Side-chain replacements in a minibinder against NodS

The target was nodulation protein S (NodS) from Dyella.

Target sequence: MSTPTSKSFSVRSYDHDYFERLYRARPDPWSVLTSDYELAKFARSMQSLEKPTYAHGLELGCSIGGLTRFLTARCRMLTAVDTSHHALRRARRLCTGANVRFVQAHLPDGAFEGPFDLLVLSEVLYYFNEAELKQLAGRLSRVMASDVEILVVHWTGRTDYPLSGDRAMDVFRHHMHAQVRRHMRHPAYRLETWTCTPRPACVAIGSAQRTP

Starting binder sequence: SDDPEEKFRKAVVTFLNEFVLFERKKGGKIDEDDWEEFEKEFRKTMKKMGIEVDDDILKSLKEFVIKNLGTPRR

Computed backbone of the complex, before any changes:
């Protein structure tokens, strides 16, 4: 899923069934666990984070848990989400003993119990069209802590996906009402951390769950 | 549970995660004395985890960090 050279296949075959077939056929289809490139990208992602520790992180599109293993060391609790049951089974085995909860969900749908002070979107956004990114941003905005940090890292080369990595990140940031805190451009990917513009309290009228 | 390959992968992830935090504590600049300090602490962590890490592994991990994480973050 996250390796640039392995993503040159049919556009519009990226739904739940596509990922299930992919992971069923190959346990690590993008060599996420063994690639020096992927390890370096994970470590740079961890370098970019502002805080040494987060109370509750949310990772969307966790796949077989490559980045998840790094995130568990920085989060007191981590919720990791993917659409593929096969990928999640592998991620659970990889992260045995860690304080991580794996959830199957078909994004942009799904219910997430927050608040989350860290959101992580690695190699996932370009599978969505703009309407789906708007929907996802709306759902996440309701479960973010007021001090949320958002880590976003995506391949920026050519793909047959609905959006380029750059476009997907730009569209999603717009709908999250987020500001760039850190920006790094590697030849193969763009990595950013964002902070969110504070939201008016009237959005939470009648809610039993108040954000801090 | 005693899979040597899994122990190695745990060591790599631990090394990278702990180095990132160590580097931050040092203000983003690591000299040879800092490296000696970090490696000493990393060996303590590995000993507590029951994972053996020889000098060749440490050298390779240090070289990986310098090559891949030594550039400015911008």
């Amino acid at each position: 899923m996250s390796t640039p050279t392995s993503k040159s296949f049919s556009v519009r075959s990226y739904d739940h069934d596509y990922f299930e077939r992919l992971y069923r056929a190959r346990p690590d289809p993008w060599s996420v666990l063994t690639s020096d490139y992927e390890l370096a990208k994970f470590a740079r992602s961890m370098q970019s984070l502002e805080k040494p520790t987060y109370a509750h992180g949310l990772e969307l599109g966790c796949s077989i848990g490559g980045l998840t293993r790094f995130l568990t060391a920085r989060c007191r609790m981590l919720t990791a989400v993917d659409t593929s049951h096969h990928a999640l089974r592998r991620a659970r085995r990889l992260c045995t003993g860690a304080n991580v909860r794996f959830v199957q969900a078909h994004l942009p749908d799904g219910a997430f119990e927050g608040p989350f002070d860290l959101l992580v979107l690695s190699e996932v956004l370009y599978y969505f069209n703009e309407a789906e990114l708007k929907q996802l941003a709306g759902r996440l905005s309701r479960v973010m802590a007021s001090d949320v940090e958002i880590l976003v890292v995506h391949w920026t080369g050519r793909t047959d996906y609905p959006l380029s990595g750059d476009r997907a990140m730009d569209v999603f940031r717009h709908h999250m009402h987020a500001q760039v805190r850190r920006h790094m451009r590697h030849p193969a990917y763009r990595l950013e951390t964002w902070t969110c513009t504070p939201r008016p309290a009237c959005v939470a009228i009648g809610s039993a769950q108040r954000t801090p | 549970s005693d899979d040597p390959e899994e122990k190695f992968r745990k060591a790599v992830v631990t090394f990278l995660n702990e180095f990132v935090l160590f580097e931050r504590k040092k203000g983003g600049k690591i000299d040879e004395d800092d490296w000696e300090e970090f490696e000493k602490e990393f060996r303590k962590t590995m000993k507590k985890m029951g994972i053996e890490v020889d000098d060749d592994i440490l050298k390779s991990l240090k070289e990986f960090v310098i090559k891949n994480l030594g550039t400015p973050r911008r």

All complex structures were predicted, and effects on binding were judged from their computed interface scores rather than measured.

(1) The replacement of E with K at position 5, in helix 1 of the binder, left the score about where it had been. E5 had made no consistent contact with the target, whereas K5 formed a backbone hydrogen bond with target Y18. The binder also shifted on the target, and its N17 stopped touching target A73. The gain and the loss may have offset each other, and the starting design remained the parent sequence.

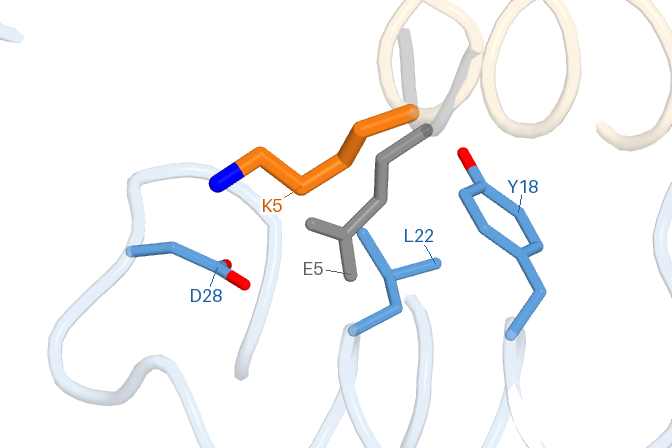
E to K at position 5, with the old binder overlaid on the new pose, showing the old side chain in gray, the new one in orange and target Y18, L22 and D28 in blue. Here and below, any dashes link polar atoms that lie close in one sampled model; only those that persist from model to model count as bonds in the text.

(2) A mutant with R to N at position 24, in helix 1, was about as likely to bind as the parent sequence, by the model. R24 had hydrogen-bonded to the backbone of target L49 and E50, but had also held its positive charge near target R74. The shorter asparagine kept no regular contact, the pose moved, and binder N17 parted from target A73. Relief of charge repulsion may have compensated for the lost hydrogen bonds. The replacement was not kept.

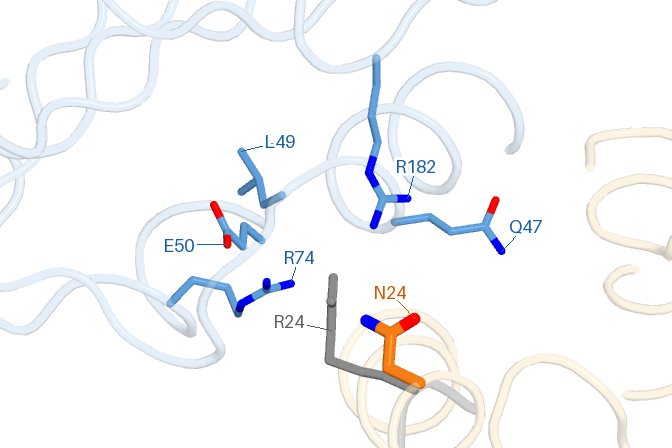
R to N at position 24, shown with target Q47, L49, E50, R74 and R182.

(3) N to V at position 68, in helix 3, gave a mutant that was far inferior by the score. Like the asparagine, the valine lay against target A40 and formed a backbone hydrogen bond with target R44, so the contacts did not explain the drop. A β-branched side chain may have suited this part of the helix poorly. N68 was retained.

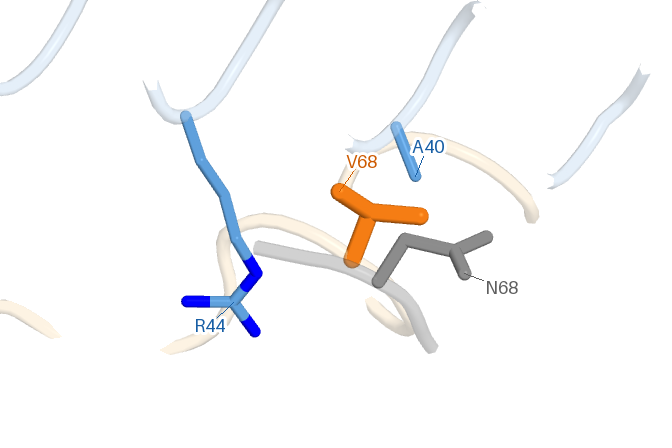
N to V at position 68, beside target A40 and R44.

(4) With F to V at position 64, in helix 3, and R to M at position 73, in a loop, the binder was much less likely to bind, by the model. It could not be placed reliably on the target, so its new contacts were unknown. In the parent sequence, the F64 ring had covered target D36, L39 and A40, while R73 had no lasting partner. Loss of that broad aromatic surface was the more plausible cause, although neither replacement was tested alone. Both were discarded.

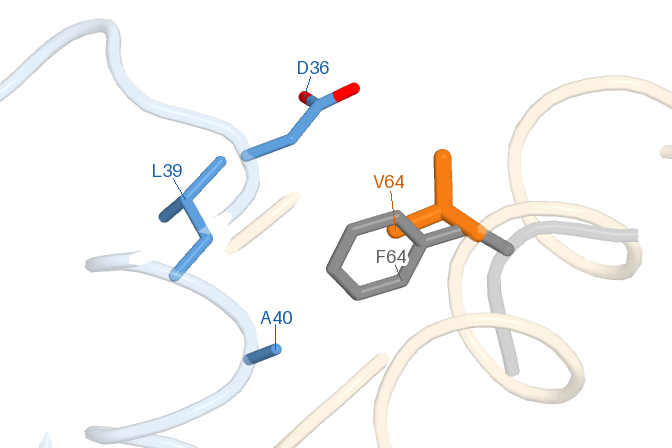
F to V at position 64, with the mutant overlaid on the parent pose near target D36, L39 and A40.

(5) Combining E to K at position 23, in helix 1, with L to F at position 69, in helix 3, produced a greatly inferior score. E23 had hydrogen-bonded to target Q47, and L69 had rested against target A43, R44 and Q47. The mutant yielded no trustworthy pose for comparison. Lysine may have failed to preserve the hydrogen bond, or the rigid ring may have been too bulky for the leucine site, but the two effects could not be separated. The parent sequence was unchanged.

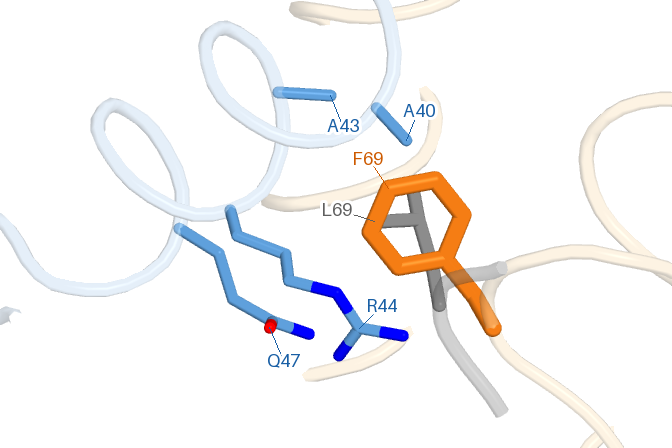
L to F at position 69, shown with target A40, A43, R44 and Q47.

(6) The mutant carrying R to Q at position 9, in helix 1, was superior by the score. Binder R9 had only grazed target R69, whereas Q9 formed a hydrogen bond with it. A neutral amide can accept a hydrogen bond from arginine without bringing a second positive charge close, which probably accounted for the gain. This mutant became the parent sequence.

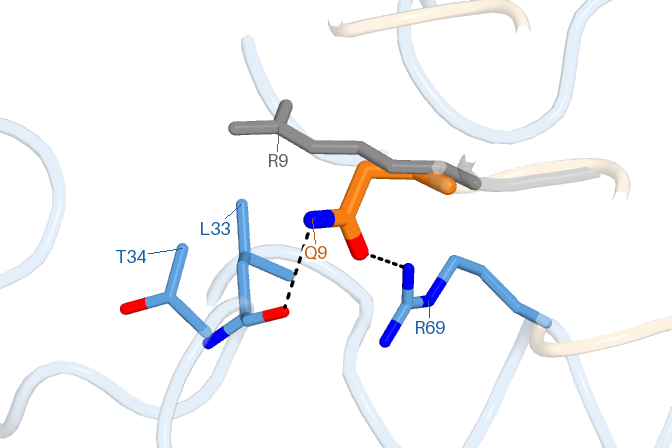
R to Q at position 9, near target L33, T34 and R69.

(7) Two replacements in helix 1, V to E at position 13 and V to F at position 20, made binding much less likely, by the model. E13 lay against target R69 and F70, as the valine had. V20 had touched target Q47, and the larger F20 also reached target A43 and M46. Elsewhere, binder Q9 lost its hydrogen bond to target R69, binder N17 lost its bond to the target F70 backbone, and binder L16 came away from target A43. A carboxylate against an aromatic ring, extra bulk under the helix, or both may have disturbed how helix 1 was seated. Neither replacement was carried forward.

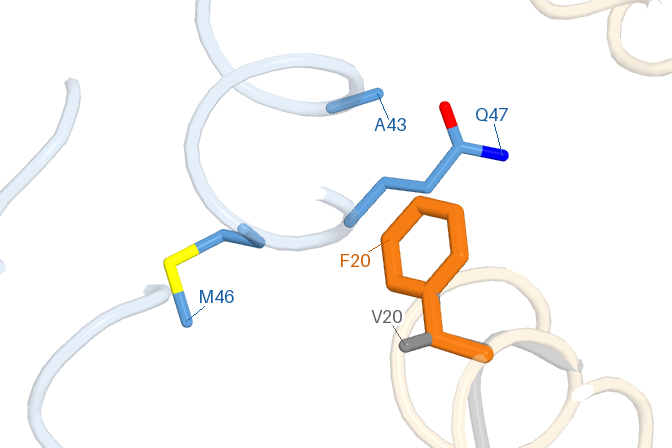
V to F at position 20, with the old binder overlaid on the new pose beside target A43, M46 and Q47.

(8) N to L at position 17, in helix 1, together with L to F at position 69, in helix 3, was far inferior by the score. N17 had hydrogen-bonded to the backbone of target F70 and touched target F70 and A73, while L69 had contacted target A43 and R44. The position of the mutant on the target was too uncertain to assign contacts. A leucine side chain cannot supply the asparagine's hydrogen bond. F69 had also been present in mutant 5, which cast suspicion on it without isolating its effect. The pair was dropped.

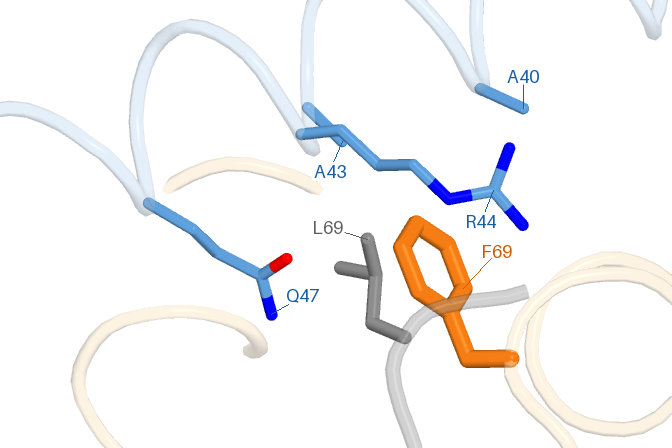
L to F at position 69, near target A40, A43, R44 and Q47.

(9) With F to L at position 8, in helix 1, and S to K at position 60, in helix 3, the binder was more likely to bind, by the model. Neither original residue had consistently touched the target. L8 settled against target P29 and L33, while K60 lay along target P29 and W30 and hydrogen-bonded to the target P27 backbone. Binder Q9 added packing against target R69, and binder L16 lost contact with target A43. Leucine plausibly fitted this nonpolar patch, and lysine offered both a long hydrocarbon stem and an amine able to reach a backbone carbonyl. Their separate contributions were unknown, and both joined Q9 in the new parent sequence.

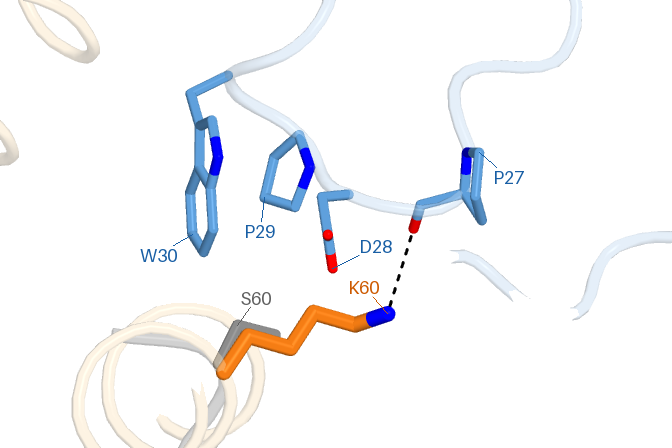
S to K at position 60, with the old binder overlaid on the new pose beside target P27, D28, P29 and W30.

(10) The score was essentially unchanged by R to K at position 74, in the loop that ended the binder. Neither side chain engaged the target in a sustained way, and the positive charge was conserved, consistent with the lack of effect. The parent sequence kept its arginine.

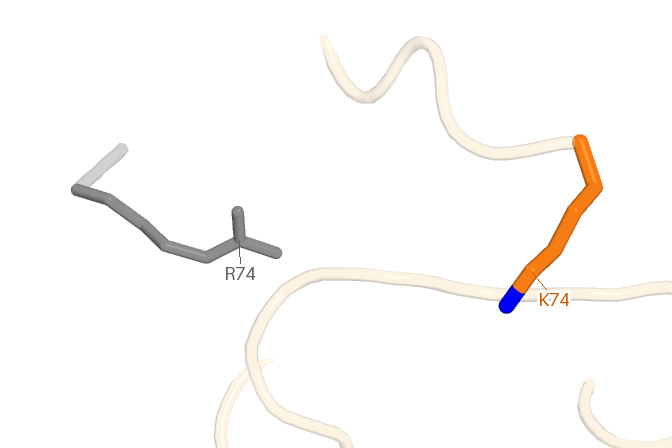
R to K at position 74, with the old binder overlaid on the new pose and no target residue close enough to draw.

(11) E to K at position 5, in helix 1, paired with D to S at position 54, in a loop, left binding about equally likely, by the model. In this parent sequence E5 touched target V32, and K5 touched target L33 instead. Position 54 had no regular target contact with either side chain. As in mutant 1, the sign of the charge at position 5 appeared to matter little. Neither replacement was adopted.

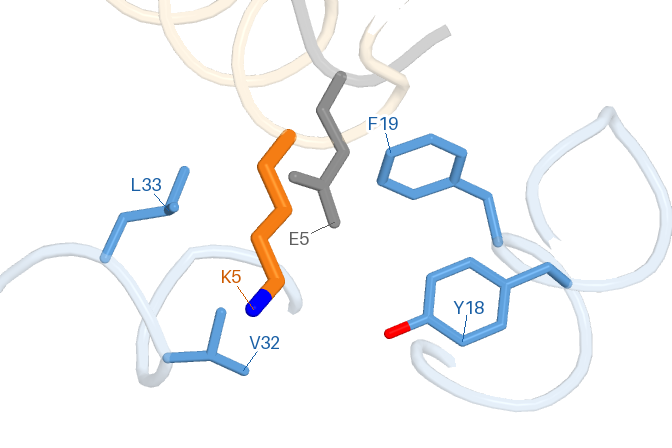
E to K at position 5, shown with target Y18, F19, V32 and L33.

(12) E to A at position 41, in helix 2, was on a par with the parent sequence by the score. Neither residue made a persistent contact with the target, which probably explained the tolerance. Binder Q9 gained a hydrogen bond to the backbone of target L94, but with no evident benefit, and E41 was retained.

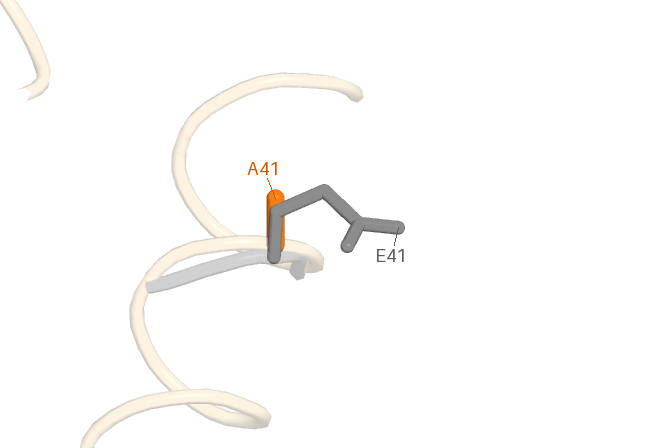
E to A at position 41, with no target residue near enough to be shown.

(13) A mutant with L to R at position 16 and L to I at position 21, both in helix 1, was far less likely to bind, by the model. L16 had sat against the hydrophobic target residues L39 and F70, and L21 against target P52 and R74. No dependable arrangement of the mutant complex emerged. Burying a charged arginine in a nonpolar site was the likelier problem, although the altered branching at position 21 could have contributed. Both leucines were kept.

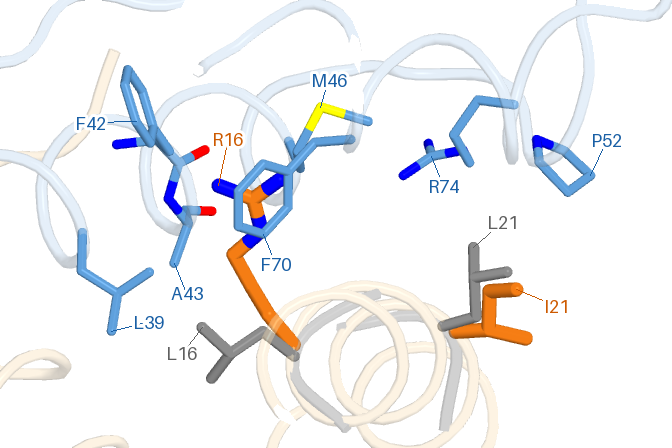
L to R at position 16 and L to I at position 21, with the mutant overlaid on the parent pose among target residues including L39, P52, F70 and R74.

(14) L to Q at position 69, in helix 3, and R to K at position 73, in a loop, together gave a markedly inferior score. L69 had packed against target A43 and R44, whereas Q69 made only a backbone hydrogen bond with R44. Binder R73 had been near the like-charged target R182, and K73 just brushed target R182 and H183. Binder N17, T71 and P72 gained contacts with target A73, R182 and S48, respectively. However, binder V12 and F64 both lost target W30, and binder N68 lost target A40. The lost nonpolar packing probably outweighed the additions, though the effect could not be assigned to one replacement. The mutant was set aside.

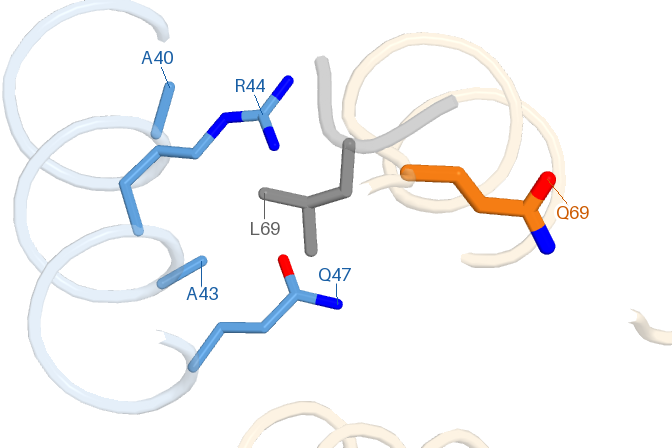
L to Q at position 69, beside target A40, A43, R44 and Q47.

(15) After I to L at position 57, in helix 3, the likelihood of binding was much the same, by the model. I57 had made only marginal contact with target P29, while L57 lay against both P29 and W30. Further packing may have added little because binder L8 and K60 already engaged this patch. The parent sequence stayed as it was.

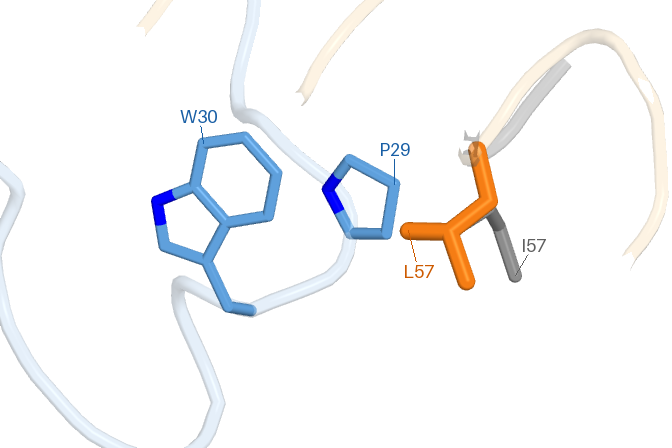
I to L at position 57, near target P29 and W30.

The best design overall was mutant 9, which carried F to L at position 8, R to Q at position 9 and S to K at position 60. It was superior to the starting design by the score, and its interface was predicted with confidence.

Final binder sequence: SDDPEEKLQKAVVTFLNEFVLFERKKGGKIDEDDWEEFEKEFRKTMKKMGIEVDDDILKKLKEFVIKNLGTPRR

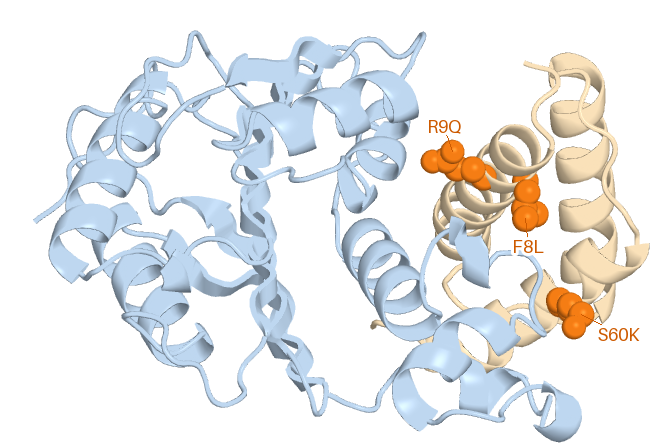
The whole final complex, with the target in pale blue, the binder in pale orange and the side chains that differ from the start as orange spheres.

Taken together, the predictions favored a binder that presented a largely nonpolar face from helices 1 and 3. In helix 1, the aliphatic V12, V13 and L16 covered target W30, L39, R69 and F70, while V20 met target Q47 and L21 met target P52 and R74. In helix 3, the aromatic F64 spanned target W30, D36, L39 and A40, and L69 lay on target A43 and R44. Asparagine was strongly preferred to valine at binder position 68. The target patch from P27 to L33 was best served by leucine at binder position 8 combined with lysine at position 60, alongside L61.

The favored polar contacts included a neutral glutamine at binder position 9 facing target R69, and hydrogen bonds from binder N17 to the target F70 backbone and from binder E23 to target Q47. Binder positions 5, 24, 41, 54, 57 and 74 tolerated the replacements tried, without benefit. The predictions disfavored mutants that put charged or polar groups at positions 13, 16 or 69, placed an aromatic ring at 20 or 69, shrank F64, or replaced the hydrogen-bonding residues at 17 or 23. Because these were all paired replacements, each remained a caution rather than an isolated effect.